Q: The surface this nanobody covers is a stretch of helices, strands and loops on ribosomal protein L7Ae from Lutispora thermophila.

The target sequence is: MLGMAYKAGQVVTGEDTTRNAIRKNRVKLLIIAEDASDNTKKRFINSSVYYNVPYVICLTKIEMSRSLGQKIRSVAGIIDEGIAKYLMNLVENCV

The starting nanobody is: QVQLQESGGGLVQPGGSLRLSCAASGRTGDRNDYSWFRQAPGKEREFVATALWSRGEKFYADSVQGRFTVSRDNAKNTVYLQMNSLKPEDTAVYYCAIAMYARYGMWATYWGQGTQVTVSS

In silico complex, binder last:
Amino acid sequence: MLGMAYKAGQVVTGEDTTRNAIRKNRVKLLIIAEDASDNTKKRFINSSVYYNVPYVICLTKIEMSRSLGQKIRSVAGIIDEGIAKYLMNLVENCV
Amino acid sequence: QVQLQESGGGLVQPGGSLRLSCAASGRTGDRNDYSWFRQAPGKEREFVATALWSRGEKFYADSVQGRFTVSRDNAKNTVYLQMNSLKPEDTAVYYCAIAMYARYGMWATYWGQGTQVTVSS
Repeated sequence: MLGMAYKAGQVVTGEDTTRNAIRKNRVKLLIIAEDASDNTKKRFINSSVYYNVPYVICLTKIEMSRSLGQKIRSVAGIIDEGIAKYLMNLVENCV
Repeated sequence: QVQLQESGGGLVQPGGSLRLSCAASGRTGDRNDYSWFRQAPGKEREFVATALWSRGEKFYADSVQGRFTVSRDNAKNTVYLQMNSLKPEDTAVYYCAIAMYARYGMWATYWGQGTQVTVSS
């Protein structure tokens, strides 16, 4: 699901890019890697709560990067609301 | 459908301590994260601390690290902020927020009304 959404332009990655997208209300769901650094988690949870953006802590950085097909990534911002709602149903079992 | 009630604010001298409480009522579910933010006059609301449901992880703003401790009592749906070694720059309205999964995959974030903390001689 993430790999297809990424190729369709419905996912942003990279810390600065994703934070800017959150501030501009483009992100409908933020996924934060389980093994992201404490500083990354703090930054993105802070922004997500402040801007009322749904977030989940799910997937390792390796799992997320394999789903996106490229670089090791700590966060992924889902742009499409329909995809975000679908993913939120799937990730209910994440810790 | 969730209501947050903050309490414990007040006037305190520099170096003093306060303990804030935030009680959540309504349908909170079992997967919720609590955050504390604060807003001083003329400034934007800023992050203070977060207590995650998962693994008991806690995060603090650099300005309060080592002085503030966030904790939660899940049986009471309550989060606490223990504030020690208070400084005049800690003066602000303190807000509690809860982030939670709603049924059917819907996310919900709720904010309290805030409680005033004033640190002054």

How do the two meet?

A: The structures and binding effects described here are all computed, not measured. Numbering runs sequentially along each chain, not by an antibody scheme. The binder's framework and CDR2 lie along the target helix running from Asp38 to Tyr50, while CDR1 and CDR3 reach the strand around target Tyr55 and the C-terminal region. Each variant is compared with the reference, the best design up to that point.

Q: What does R31H+F59H do?

A: It comes out far behind in the prediction. In the reference, binder Arg31 hydrogen-bonds to the backbone of target Glu92, and Phe59 rests against target Asp38, Lys41, Lys42 and Ile45. Histidine is shorter than arginine and more polar than phenylalanine, so both contacts may suffer, but the variant has no reliable placement to inspect.

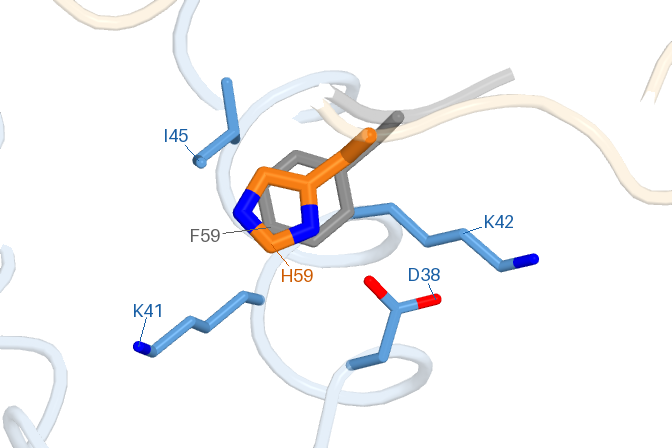
F59H beside target Asp38, Lys41, Lys42 and Ile45, with the old side chain gray, the new one orange and target residues blue. Throughout, dashed lines are the polar contacts of just the one model drawn; the description keeps to bonds found in a majority of the models.

Q: How about S54Y+E57R+W107Y?

A: This is predicted to be very harmful. Binder Tyr54 gains packing on target Ile57 and Val95. Binder position 57 trades its salt bridge to target Lys41 for one to Asp38, putting a positive charge beside Lys41. The smaller ring at 107 shifts from target Pro54 and Tyr55 to Val53 and Pro54. Either of those last two changes could outweigh the added packing.

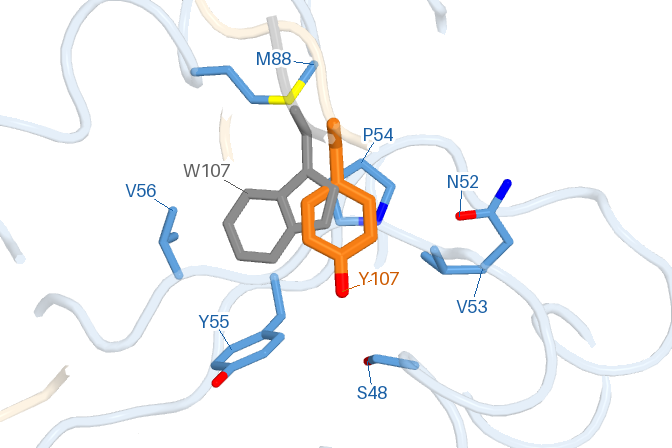
W107Y among target residues including Val53, Pro54 and Tyr55.

Q: And Y101R+Y104R?

A: The pair comes out ahead in the prediction and becomes the reference. Binder Tyr101 lay against target Val56, whereas Arg101 lies along Tyr55 and Val95. Position 104, which only grazed target Asn89, now grazes Glu92 too. Long, positive side chains may suit this region near an acidic residue, though neither substitution is tested alone.

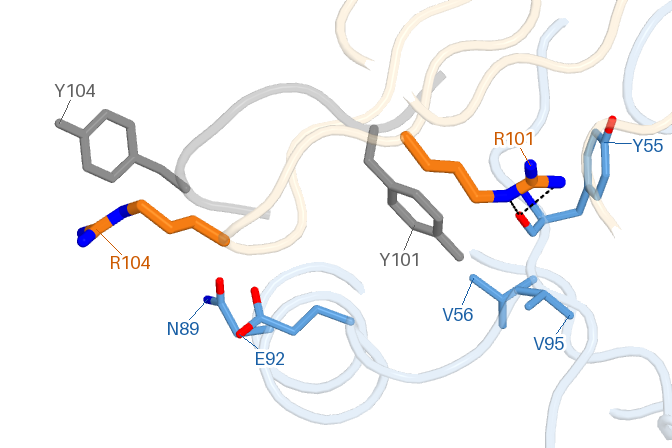
Y101R+Y104R with target Tyr55, Val56, Asn89, Glu92 and Val95.

Q: What happens with S54R+A99S?

A: It is predicted to be helpful, and both substitutions are kept. Binder Ser54 touched only target Val95, while Arg54 also reaches Glu34 and Ile57, although it nears the like charge of Lys41. Binder Ser99 sits against target Tyr55 as alanine did. The longer reach at 54 is a plausible reason, even with two framework contacts lost.

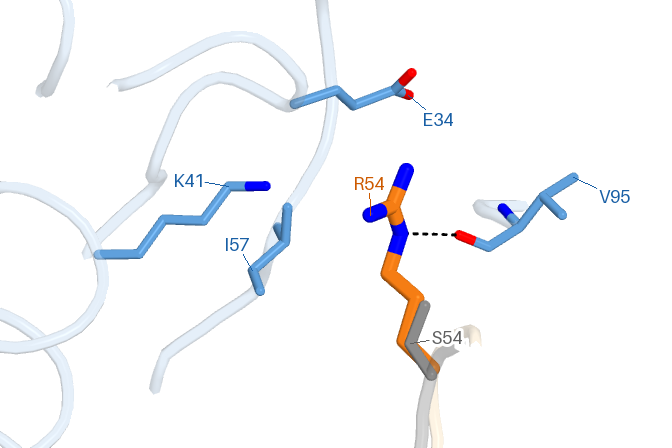
S54R with target Glu34, Lys41, Ile57 and Val95.

Q: How does R31K+D33E+E57R fare?

A: It falls far behind in the prediction, with no dependable bound arrangement. In the reference, binder Arg31 brushes target Glu92 and Cys94, Asp33 hydrogen-bonds to target Tyr55, and Glu57 pairs with target Lys41. Lengthening Asp33 could spoil its hydrogen bond despite preserving the charge, but the blame cannot be divided.

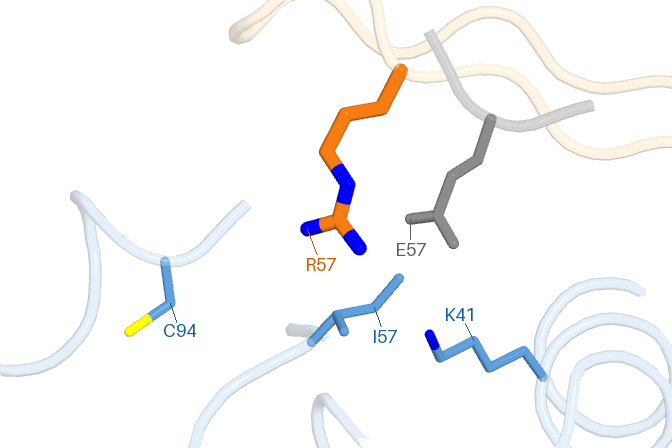
E57R with target Lys41, Ile57 and Cys94.

Q: What about R31N+E57R?

A: The prediction puts it behind. The shorter binder Asn31 loses arginine's light touch on target Glu92 and Cys94. Binder Arg57 again pairs with target Asp38 while facing Lys41. With opposite charges side by side on the target, reversing the binder's charge merely exchanges which one attracts and which repels.

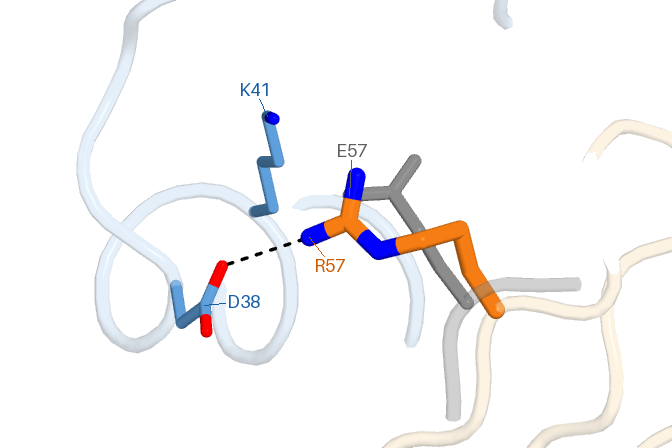
E57R with target Asp38 and Lys41.

Q: And R31N+L52V?

A: This combination is predicted to be harmful. Binder Asn31 has no lasting contact, and Val52, a carbon shorter than leucine, keeps only a glancing hold on target Ile45. Reduced contact at both sites may explain it, despite a salt bridge gained between binder Arg55 and target Glu34.

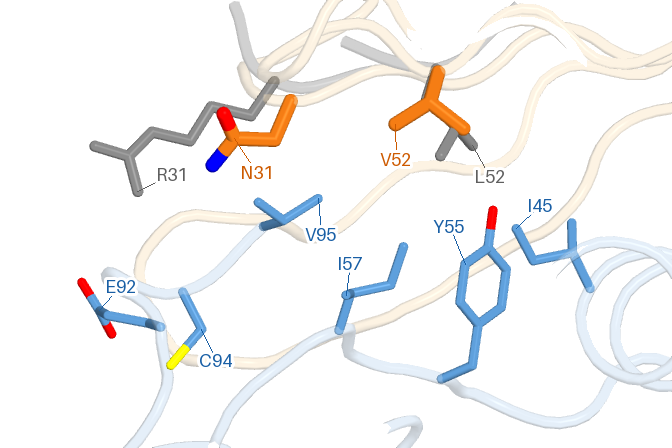
L52V+R31N with target Ile45, Tyr55, Ile57, Glu92, Cys94 and Val95.

Q: What does G29S+Y34W do?

A: It is predicted to be harmless, about level with the reference, and is not kept. Neither binder position engages the target steadily, before or after. Elsewhere, some packing appears and a hydrogen bond to target Asn89 disappears.

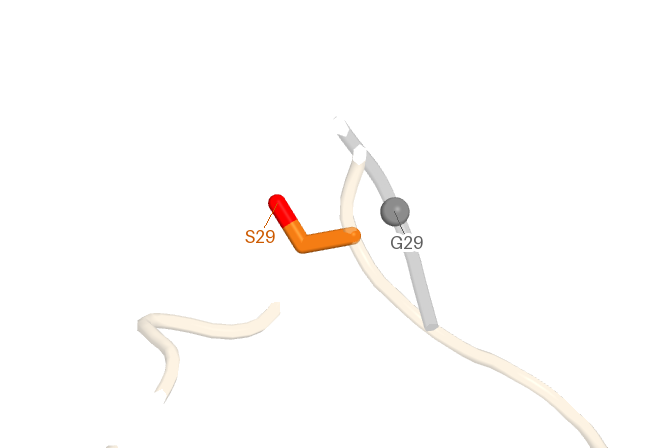
G29S, with no target residue near enough to be drawn.

Q: How about F59L+R104K+T109R?

A: It comes out behind in the prediction. Binder Leu59 touches target Asp38, Lys41 and Lys42 as phenylalanine did, but without the flat ring. Lys104 loses arginine's hydrogen bond to the backbone of target Glu92. Arg109, replacing a threonine that scarcely reached the target, hydrogen-bonds to Ser48 and packs on Val49. Those gains apparently fail to offset the other changes.

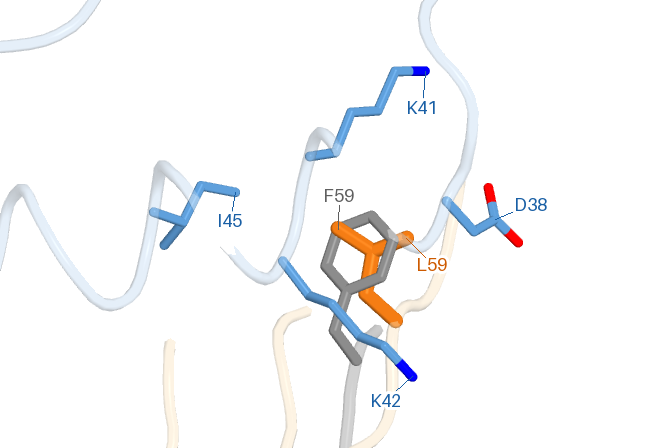
F59L with target Asp38, Lys41, Lys42 and Ile45.

Q: And L52V+K58T?

A: The pair is predicted to be harmful. Binder Val52 only skims target Ile45 and Ile57, where leucine sat firmly on Ile45. Binder position 58 has no steady contact either way. Thinner cover over Ile45 is a possible cause.

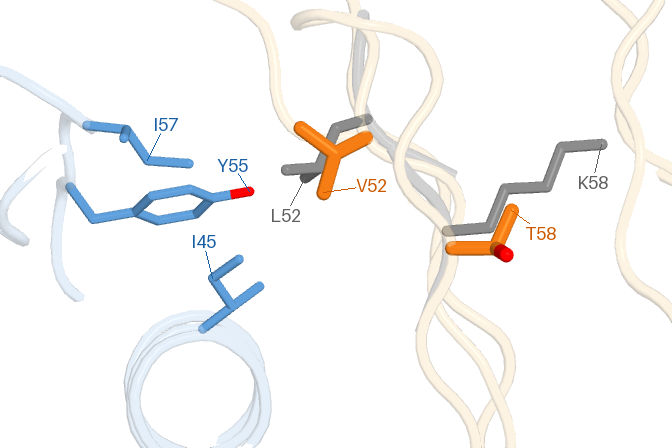
L52V+K58T with target Ile45, Tyr55 and Ile57.

Q: What happens with L52I+G105S?

A: It lands behind in the prediction. Binder Ile52 still packs on target Ile45, and Ser105 hydrogen-bonds to target Asn89, as glycine did through its backbone. The contacts do not explain the loss, though glycine's flexibility might matter to the loop.

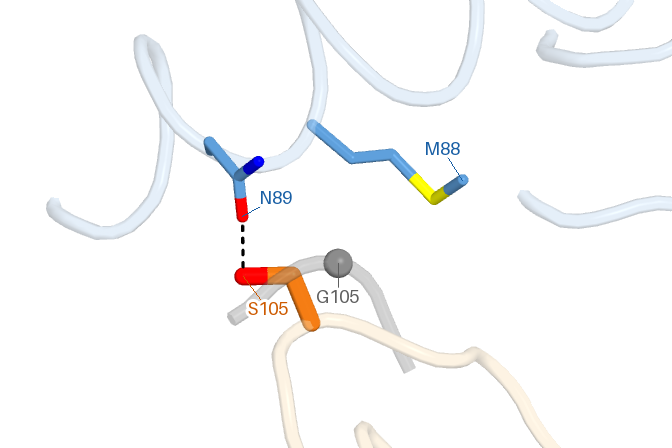
G105S with target Met88 and Asn89.

Q: How does L52V+G56D+T109I fare?

A: It comes out ahead in the prediction, and all three substitutions enter the reference. Binder Ile109 packs on target Val49, Asn52 and Val53, where threonine made only slight contact, and a hydrophobic side chain plausibly suits those valines. Binder Val52 now settles on target Ile57 while Thr50 takes over Ile45, which may be why valine is tolerated this time. Binder Asp56 makes no steady contact. No substitution can be credited alone.

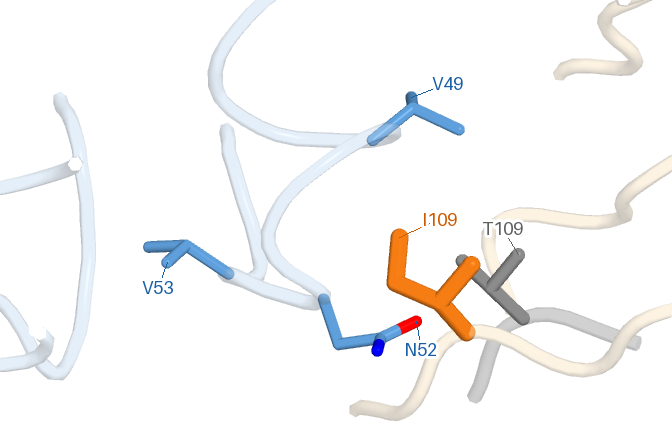
T109I with target Val49, Asn52 and Val53.

Q: What about R55N+R104T?

A: This is predicted to be harmful. Binder Arg55 formed a salt bridge with target Glu34, and Arg104 made a backbone hydrogen bond to target Asn89. Neither short, neutral replacement holds a contact, and binder Gly105 also lets go of Asn89. Lost charge and reach are likely causes.

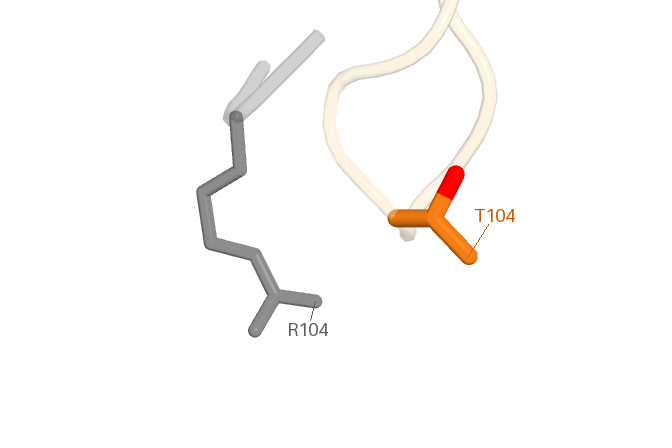
R104T, with the old binder laid onto the new pose and no target residue near enough to be drawn.

Q: How does R31N+E57R do on this reference?

A: It again comes out behind in the prediction. Binder Arg31 now hydrogen-bonds to the backbone of target Val95, and asparagine keeps only the packing there. Arg57 repeats its switch from target Lys41 to Asp38. CDR3 also loses hydrogen bonds to target Tyr55 and Asn89, so the effect may spread beyond the substituted sites.

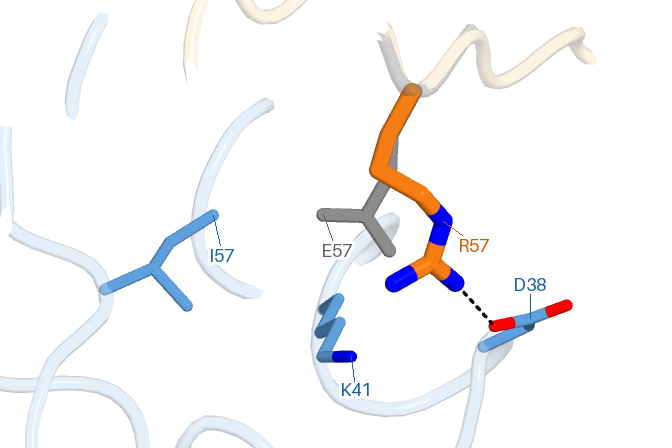
E57R with target Asp38, Lys41 and Ile57.

Q: And R31N+Y34W?

A: The prediction has it behind. Binder Asn31 loses target Val95 altogether, Trp34 stays out of contact like the tyrosine before it, and several CDR3 contacts go. Since Y34W was part of a harmless variant earlier, losing Arg31 is the likelier cause.

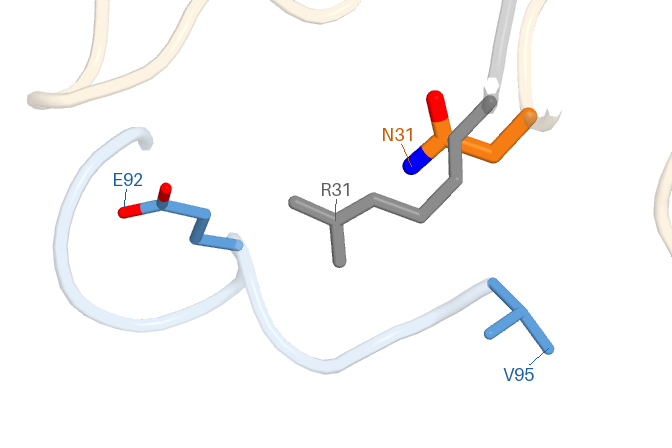
R31N with target Glu92 and Val95.

Q: What does R55T+R101K do?

A: It is predicted to be strongly harmful. Binder Thr55 gives up the salt bridge to target Glu34. Lys101 gains one with target Glu92, but abandons arginine's packing on Val95 and its hydrogen bond to the backbone of Tyr55. Position 101 may need arginine's reach and hydrogen-bonding group as well as its charge.

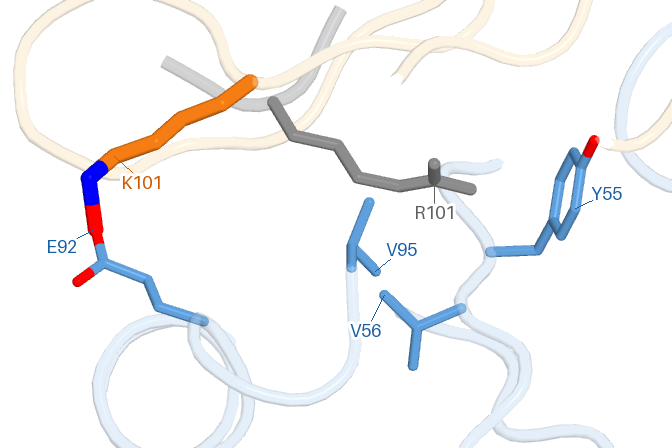
R101K with target Tyr55, Val56, Glu92 and Val95.

Q: How about R55L+S99D+W107R?

A: It drops far behind in the prediction, and its position on the target is uncertain. In the reference, binder Trp107 nestles among target Leu29, Pro54, Val56, Met88 and Val91, a nonpolar patch that should suit arginine poorly. Asp99 would add a charge near target Val49 and Tyr55, and binder Leu55 cannot form the salt bridge to target Glu34. Any of these could contribute.

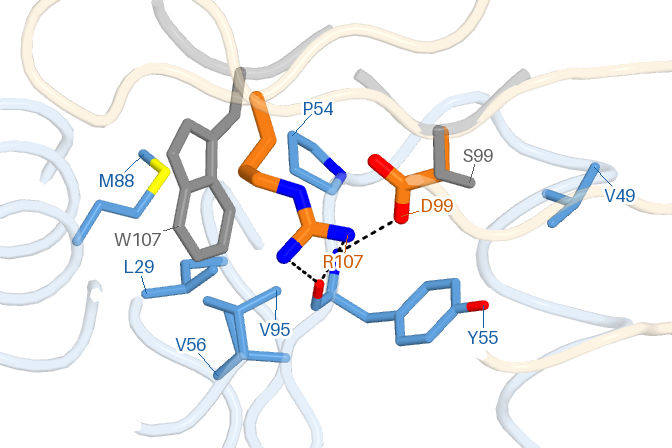
W107R+S99D with target residues including Leu29, Pro54, Tyr55, Val56 and Met88.

Q: And R31Y+F59Y?

A: The predicted harm is large. Binder Tyr31 packs on target Val95 but lacks arginine's hydrogen bond, while Tyr59 keeps the same neighbors as phenylalanine. Binder Arg54 loses target Cys94, and Phe37 loses target Asn46. These changes only partly account for so large a drop.

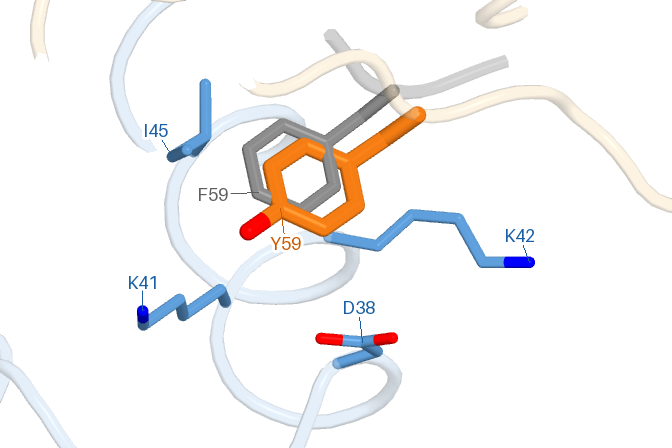
F59Y with target Asp38, Lys41, Lys42 and Ile45.

Q: Which design is best overall?

A: It is the one carrying L52V+S54R+G56D+A99S+Y101R+Y104R+T109I, which comes out far ahead of the start in the prediction and has a confidently modelled interface.

Its sequence is: QVQLQESGGGLVQPGGSLRLSCAASGRTGDRNDYSWFRQAPGKEREFVATAVWRRDEKFYADSVQGRFTVSRDNAKNTVYLQMNSLKPEDTAVYYCAISMRARRGMWAIYWGQGTQVTVSS

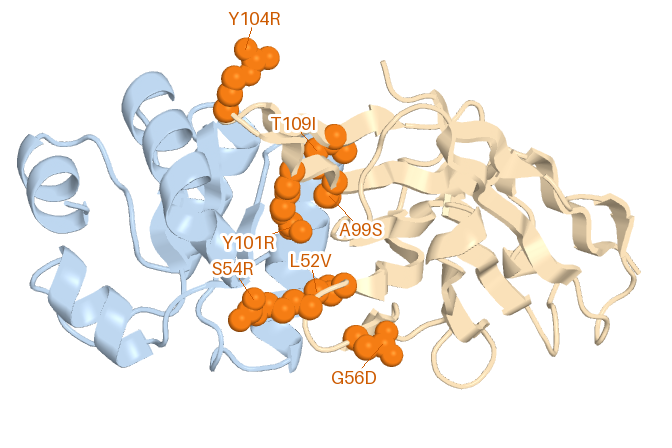
The whole final complex, with the target pale blue, the binder pale orange and side chains that differ from the start as orange spheres.

Q: What does this target want from a binder?

A: The predictions favor nonpolar cover at the center: binder Trp107 on the target patch around Pro54 and Met88, Ile109 against Val49 and Val53, and Phe59 across Lys41, Lys42 and Ile45. The binder's Phe37, Phe47 and Trp111 cover more of that helix. Valine at 52 appears in a winning variant only where Thr50 covers target Ile45.

Around this, they favor arginines at binder positions 31, 54, 101 and 104, near the target's C-terminal region, and at 55, opposite Glu34. The binder's acidic residues also have partners, Asp33 with target Tyr55, Glu57 with Lys41 and Asp62 with Lys42, while Gly105 bonds to target Asn89.

They argue against replacing those arginines at 31, 55, 101 or 104, even with lysine where it was tried, and against reversing the charge at 57 or altering Phe59 or Trp107. Every variant combines substitutions, so these preferences are inferred from patterns and are not isolated effects.